User: The target is a porin from Aliikangiella coralliicola: MRVHMKYKSITFTPLLLSSVVSPCVMAGDNEFGASATIVSQYLFRGFDLSDEDPAVQGDISLDHSSGLWFSLWASTYDVVTDDGVEIDIAGGYSHEISDNVSVSVGFTEYTYTGDTDSTTEFNIGASFHDFSITYYSDQDLDADYIELGYEIAINNKSSLTLHAGRLDFDAGGDNNDYSITYAYDLTDNAQFFVAYSSNDLDIPGAEDYFIGGFTFTF

The starting nanobody, numbered sequentially, is: QVQLVESGGGLVQAGGSLRLSCAASGNIHSNRVWGWYRQTPGSQRELVATIPSDSGAGAGNTNYVDSVKGRFTISGDNAKNTVYLQMSSLKPEDTAVYYCNLGRYFRGGYVVPDYWGQGTQVTVSS

Backbone model:
Amino acid sequence: MRVHMKYKSITFTPLLLSSVVSPCVMAGDNEFGASATIVSQYLFRGFDLSDEDPAVQGDISLDHSSGLWFSLWASTYDVVTDDGVEIDIAGGYSHEISDNVSVSVGFTEYTYTGDTDSTTEFNIGASFHDFSITYYSDQDLDADYIELGYEIAINNKSSLTLHAGRLDFDAGGDNNDYSITYAYDLTDNAQFFVAYSSNDLDIPGAEDYFIGGFTFTF
Amino acid sequence: QVQLVESGGGLVQAGGSLRLSCAASGNIHSNRVWGWYRQTPGSQRELVATIPSDSGAGAGNTNYVDSVKGRFTISGDNAKNTVYLQMSSLKPEDTAVYYCNLGRYFRGGYVVPDYWGQGTQVTVSS
């Protein structure tokens, strides 16, 4: 589960770009957000999806005060079987049970301009203070993913995000991925980040990576 | 459902060669990738080599772990649903149980293991 900080920053985990952003409930009926990211490498759950090359990414989001939200996200990608632009369509519902506890459900439709098949993934998650847990189920890949997240605000301009995840396929096969991300607000509309990611498969495309990038919000 | 059977293991002197084979029974489906892994007691399985199941004799998408590059060659025979590992210049460090695997591409990208064979022992004497 991802919490959407309104106004000045996007709470994101660069290594989990398909993760649903849980909205921070904002004033008004609808809150619109947009961002662009340049990253040294597109990582998804500890997997390299850009052939270790830079990627350009964009996001458009809409968060309603009821807890409903919608997101359109895109990235350049380059994988073994094709390359092009990945376009993710996501939506869901987040509900605050209390000031420090929330629950969420959502979906993501992963689509590609190239030959990679589209997939649909559902998720359910909960957060408690700065800790989160989310379960994902991909209907087309027969794969489950469990994500743990922890957010540490170092000061008004910087944060650390800890991440751990486990991917399982119904037919067998699994791996764990871990990351730590440092983010620093350069301005109200520009953020710098660096991250270290580890994947215990330790094969080409699922290795240890050090990445960095910039996110611009509009 | 897929069953994988490895063969060709055995005892060989250092510097020698072996050819491992793995045959699949059942429908291996499109969009799969063959893999050879190895394991020594007390360790996790280590990837050795991969080849897409629709390739054949070592198409450009083969991958090897650094320790075997130039010594091992993975190849396939789609007509026989079989993958091979030609191992040359064998070292005592190559001693392990070798497993074949039929994996799947994750989002068009990298291989995640799926079906496993039972393994075949390779022992390289010094």
């Amino acid at each position: 589960m991802r919490v959407h900080m309104k106004y000045k920053s996007i709470t994101f985990t660069p290594l989990l770009l398909s993760s649903v952003v849980s909205p921070c409930v904002m004033a008004g009926d609808n809150e619109f957000g947009a961002s662009a990211t340049i990253v040294s490498q597109y990582l998804f759950r500890g997997f390299d999806l850009s052939d270790e090359d830079p990627a350009v990414q964009g996001d458009i989001s809409l968060d309603h005060s009821s807890g409903l939200w919608f997101s359109l996200w895109a990235s350049t990608y380059d994988v073994v079987t094709d390359d092009g632009v990945e376009i993710d369509i996501a939506g869901g519902y987040s509900h605050e049970i209390s000031d420090n506890v929330s629950v969420s459900v959502g979906f993501t439709e992963y689509t590609y301009t190239g030959d990679t098949d589209s997939t649909t993934e559902f998720n359910i998650g909960a957060s408690f203070h700065d800790f989160s847990i989310t379960y994902y189920s991909d209907q087309d890949l027969d794969a489950d993913y469990i994500e743990l997240g922890y957010e540490i605000a170092i000061n008004n301009k910087s944060s650390l995000t800890l991440h751990a995840g486990r991917l399982d396929f119904d037919a067998g096969g699994d791996n764990n991925d871990y990351s730590i991300t440092y983010a620093y607000d350069l301005t109200d509309n520009a953020q710098f980040f660096v991250a270290y990611s580890s994947n215990d498969l330790d094969i080409p495309g699922a290795e240890d990576y050090f990445i960095g990038g910039f996110t611009f919000t509009f | 459902q897929v069953q994988l059977v490895e063969s060709g293991g055995g005892l060989v002197q250092a510097g020698g060669s072996l050819r491992l084979s793995c045959a699949a029974s059942g429908n291996i489906h499109s969009n799969r990738v063959w893999g050879w892994y190895r394991q020594t007691p007390g360790s996790q399985r280590e990837l050795v080599a991969t080849i897409p199941s629709d390739s054949g004799a070592g198409a450009g998408n083969t991958n090897y772990v650094d320790s075997v590059k130039g010594r091992f060659t993975i190849s396939g025979d789609n007509a026989k649903n079989t993958v091979y590992l030609q191992m040359s210049s064998l070292k005592p460090e190559d001693t392990a149980v070798y497993y074949c695997n039929l994996g799947r591409y994750f989002r068009g990208g990298y291989v995640v293991p799926d079906y496993w064979g039972q393994g075949t022992q390779v022992t390289v004497s010094s």

All structures and binding outcomes here are predicted, not measured.

In the binder's CDR3, Arg104 touches target Phe169 and hydrogen-bonds to Leu141's backbone, Phe106 sits among target Phe44, Phe47, Leu141, Leu167 and Phe169, and Tyr110 meets target Asp48, Val80, Pro204 and Gly205. Is Arg104→Tyr/Phe106→Tyr/Tyr110→Phe predicted to be a poorer binder than the start?

Reply: No, it is predicted to be far better, and becomes the baseline. Tyr104 lies against target Phe169, Ala171 and Gly173. Tyr106 keeps its hydrophobic neighbours and adds a hydrogen bond to target Arg45. Phe110 meets target Phe47, Leu49, Val79 and Gly205, a nonpolar patch that probably suits a ring without a hydroxyl. No single edit can take the credit.

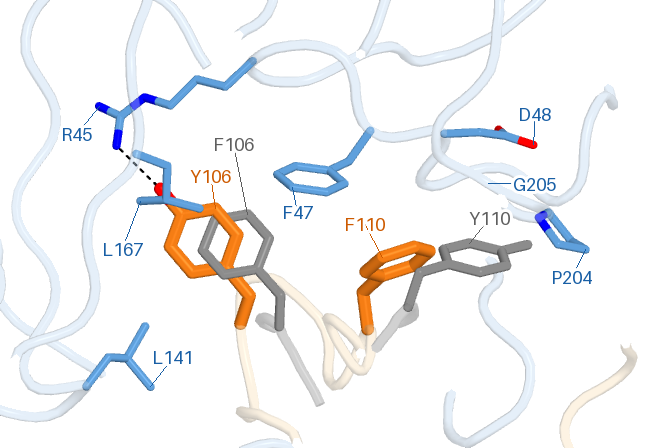
Phe106→Tyr/Tyr110→Phe, with old side chains gray, new ones orange, and target residues including Arg45 and Phe47 blue. Only one of the repeated predictions is pictured each time, with dashes for its possible hydrogen bonds; a bond that most other predictions lack is treated as absent in the text.

User: Binder Arg32, in CDR1, touches target Ala171, Tyr106 occupies the hydrophobic cluster, and CDR3's Pro113 touches target Ile203. Tag the prediction for Arg32→Trp/Tyr106→His/Pro113→Phe: better, worse or tie.

Reply: Worse, by far. No reliable complex emerges, so contacts cannot explain it. The smaller, more polar histidine may suit the cluster poorly.

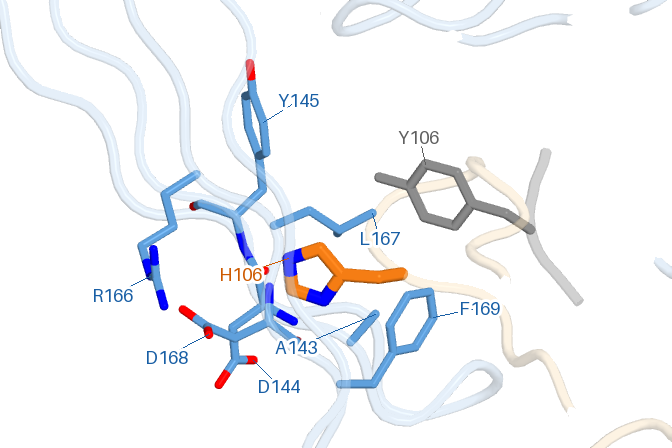
Tyr106→His laid onto the baseline pose, near target Ala143, Leu167 and Phe169.

User: Binder Gly109's backbone hydrogen-bonds to target Thr81 and Thr116, while Phe110 covers the nonpolar patch. Would Gly109→Arg/Phe110→Tyr be expected to bind less well than the baseline?

Reply: Yes, much less well. The pose shifts, Arg109 bonds to target Asp48's backbone, and binder Tyr110 only grazes target Ile203. Losing both the threonine bonds and the ring's packing is the likely cost.

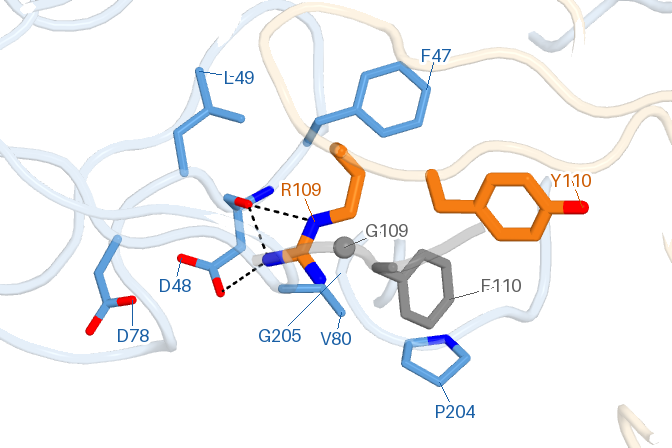
Gly109→Arg/Phe110→Tyr near target Phe47, Asp48 and Gly205, with the old binder laid onto the new pose.

User: Binder Gly108's backbone hydrogen-bonds to target Tyr112 and Thr116, while Arg32 and Pro113 touch target Ala171 and Ile203. Is Arg32→Lys/Gly108→Lys/Pro113→Asp a poorer predicted binder?

Reply: Yes, far poorer, with no dependable pose to interpret. Lysine may crowd position 108, and aspartate may be a poor partner for target Ile203.

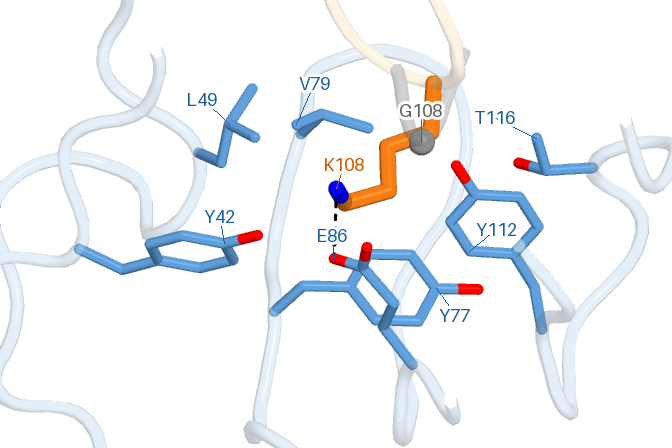
Gly108→Lys among target Leu49, Tyr77, Glu86 and Tyr112.

User: Binder Arg107 forms salt bridges with target Glu121 and Asp138 and a hydrogen bond with Thr119. Binder Tyr105 grazes target Leu141 and Phe169, and Phe110 covers its patch. How does the prediction tag Tyr105→Val/Arg107→Met/Phe110→Ile: better, worse or tie?

Reply: Worse. Met107 occupies the same site but cannot form those polar bonds, Ile110 loses target Gly205, and Val105 stays peripheral. Leaving the target's acids without a positive partner plausibly contributes.

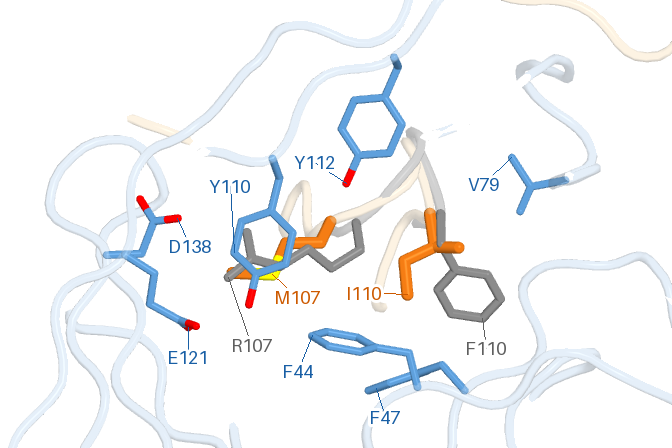
Arg107→Met/Phe110→Ile with target Phe47, Val79, Glu121 and Asp138.

User: Binder Tyr104 lies against target Phe169, Ala171 and Gly173, Arg107 pairs with the acids, and Phe110 sits on its patch. Would Tyr104→Ser/Arg107→Gly/Phe110→Tyr bind less well?

Reply: Yes, far less well in the prediction. Ser104 retains only target Phe169, and Gly107 merely brushes target Leu49. Binder Tyr110 adds a bond to target Asp48's backbone, apparently too little to offset the lost salt bridges and packing.

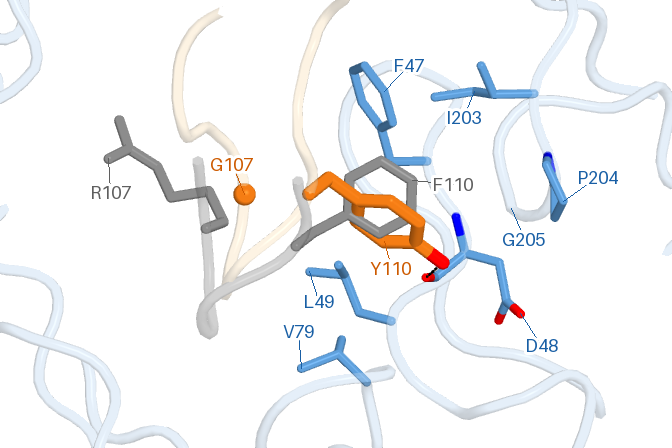
Arg107→Gly/Phe110→Tyr with target Phe47, Asp48 and Leu49.

User: Binder Tyr104 hydrogen-bonds to target Gly173's backbone, Tyr105 makes little contact, and Tyr106 bonds to target Arg45 from within the cluster. Is Tyr104→Phe/Tyr105→Phe/Tyr106→Arg modelled as a poorer binder?

Reply: Yes, far poorer. The variant cannot be placed with confidence, so any reason is conjecture, but arginine would bring a positive charge among hydrophobic residues and close to target Arg45.

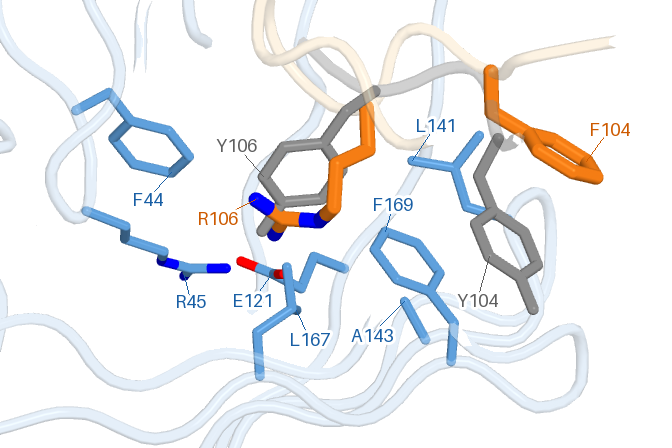
Tyr104→Phe/Tyr106→Arg with target Phe44, Arg45 and Phe169.

User: Binder Val112 touches target Phe47 and Phe169, Gly109 bonds to the two threonines, and Tyr105 remains peripheral. Tag the expected result of Tyr105→Leu/Gly109→Phe/Val112→Ile: better, worse or tie.

Reply: Worse, by a wide margin. In a shifted pose, Phe109 takes the patch that binder Phe110 covers in the baseline, Ile112 finds no stable contact, and Leu105 stays marginal. A bulky residue at 109 seems to rearrange the loop.

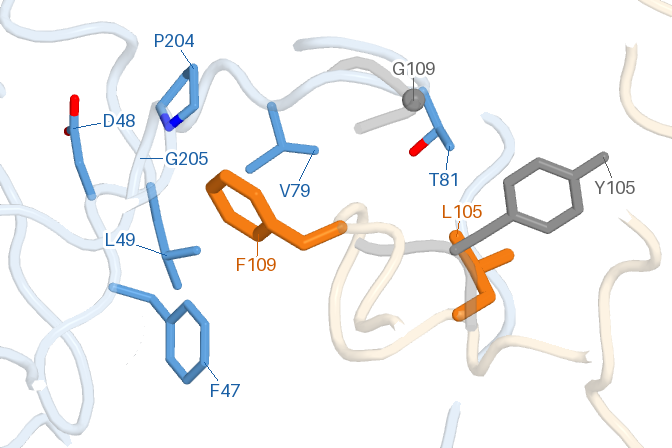
Tyr105→Leu/Gly109→Phe near target Phe47, Leu49 and Thr81, with the old binder laid onto the new pose.

User: Binder Tyr104 bonds to target Gly173, Gly108 bonds to target Tyr112 and Thr116, and Val112 meets two target phenylalanines. Would Tyr104→Phe/Gly108→Val/Val112→Thr be predicted to bind less well?

Reply: Yes, much less well. Val108 gains packing against target Leu49, Tyr77 and Val79, but the pose moves and its backbone bonds to target Thr81 instead. Phe104 makes no hydrogen bond, and Thr112 leaves the phenylalanines. The local gain may come at the expense of the wider fit.

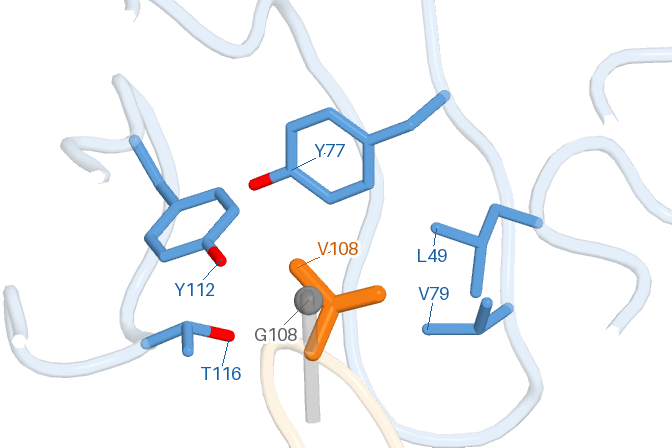
Gly108→Val among target Leu49, Tyr77, Val79, Tyr112 and Thr116.

User: Starting from those same contacts of binder Gly108 and Val112, is Gly108→Asp/Val112→Thr a poorer binder?

Reply: Yes, it is predicted to be far poorer, and yields no trustworthy pose. Aspartate near target Leu49 and Glu86 could be unfavorable, but both variants with Val112→Thr fare badly, so that edit may also matter.

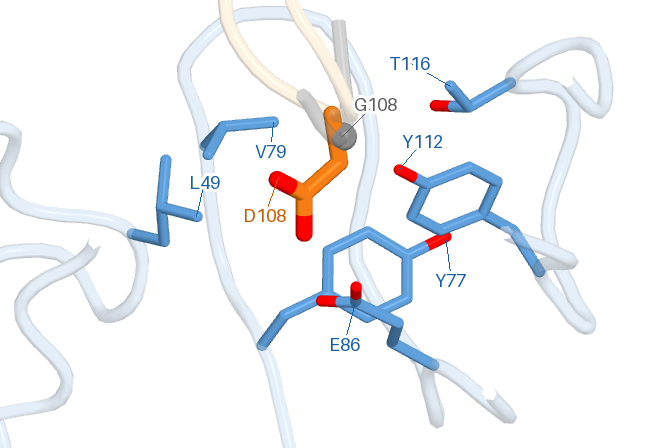
Gly108→Asp near target Leu49, Tyr77 and Glu86.

User: Binder Tyr104, Tyr106 and Val112 all touch target Phe169, and the tyrosines bond to target Gly173 and Arg45. Better, worse or tie for the predicted binding of Tyr104→Thr/Tyr106→Phe/Val112→Tyr?

Reply: Worse. Binder Tyr112 reaches further, hydrogen-bonding to target Asn175 and Asp174's backbone. However, Thr104 keeps only target Phe169, and Phe106 lacks the bond to target Arg45. Those losses may outweigh the additions.

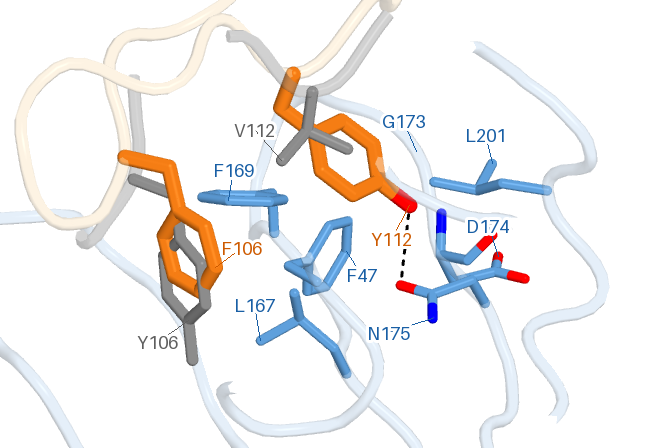
Tyr106→Phe/Val112→Tyr with target Phe47, Phe169, Asp174 and Asn175.

User: Binder Asn31, in CDR1, hydrogen-bonds to target Asp142, and Gly108's backbone to target Tyr112 and Thr116. Would Asn31→Leu/Gly108→Ala bind less well?

Reply: No, it is predicted to bind better, and both edits join the baseline. Leu31 rests against target Leu141 and Asp142. Ala108 keeps both backbone bonds while its methyl meets target Leu49, Tyr77 and Tyr112. It probably fills a small space without displacing the loop, though either edit could drive the gain.

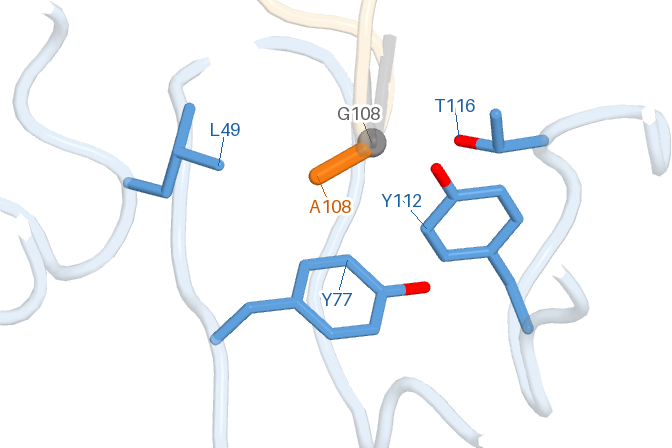
Gly108→Ala among target Leu49, Tyr77, Tyr112 and Thr116.

User: Binder Tyr104 now touches target Phe169 and bonds to Gly172's backbone, Phe110 covers its patch, and CDR3's Asp114 grazes target Gly172 and Gly173. Is Tyr104→Arg/Phe110→Tyr/Asp114→Glu a poorer predicted binder than this baseline?

Reply: Yes, far poorer. The new residues hydrogen-bond to the backbones of target Asp170, Pro204 and Gly173, respectively. Elsewhere, framework Gln44 loses its bond to target Asp202, and Tyr105 its contact with target Thr81. These changes do not readily explain so large a drop.

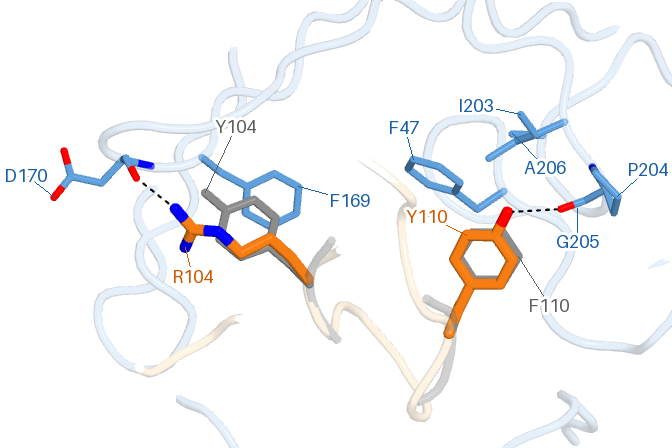
Tyr104→Arg/Phe110→Tyr with target Phe169, Asp170 and Pro204.

User: Target Thr81 touches binder Tyr105, bonds to Gly109's backbone and brushes Val111. Tag the prediction for Tyr105→Arg/Gly109→Val/Val111→Ile: better, worse or tie.

Reply: Worse, and greatly so. Arg105 bonds to target Thr81, and Val109 and Ile111 reach target Phe47, but position 109 loses its backbone bonds. Glycine may allow a loop shape that larger residues resist.

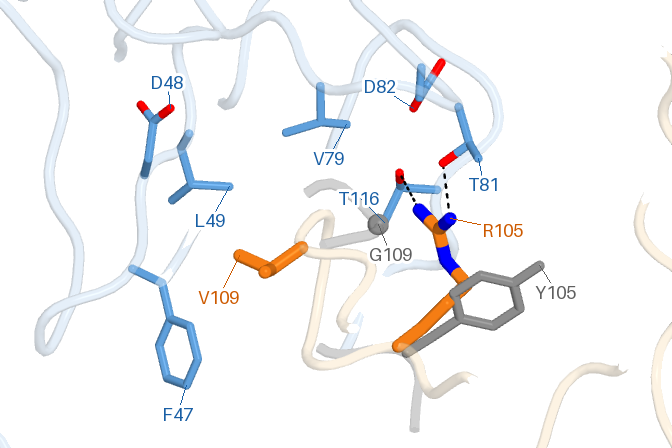
Tyr105→Arg/Gly109→Val with target Phe47, Leu49, Thr81 and Thr116.

User: Which design comes out best overall?

Reply: The best predicted binder, far ahead of the start, carries Asn31→Leu/Arg104→Tyr/Phe106→Tyr/Gly108→Ala/Tyr110→Phe: QVQLVESGGGLVQAGGSLRLSCAASGNIHSLRVWGWYRQTPGSQRELVATIPSDSGAGAGNTNYVDSVKGRFTISGDNAKNTVYLQMSSLKPEDTAVYYCNLGYYYRAGFVVPDYWGQGTQVTVSS

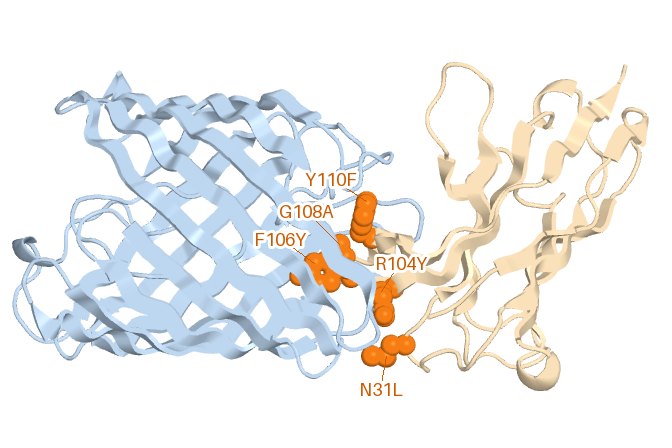
The final complex, with the target pale blue, the binder pale orange, and side chains differing from the start as orange spheres.

User: What does this target want from a binder?

Reply: The predictions favor an interface carried by CDR3, although no edit is tested alone. They favor tyrosine at 104 against target Phe169, tyrosine at 106 in the hydrophobic cluster beside target Arg45, and arginine at 107 pairing with target Glu121 and Asp138. Alanine at 108 and glycine at 109 preserve the backbone hydrogen bonds. Phenylalanine at 110 and valine at 112 cover nonpolar surface around target Phe47, with support from leucine at 31 in CDR1.

The predictions argue against charged or larger residues at 108, replacing Gly109 or Arg107, histidine or arginine at 106, small residues at 104, and tyrosine at 110. Extra contacts are a poor trade when they displace the loop's existing ones.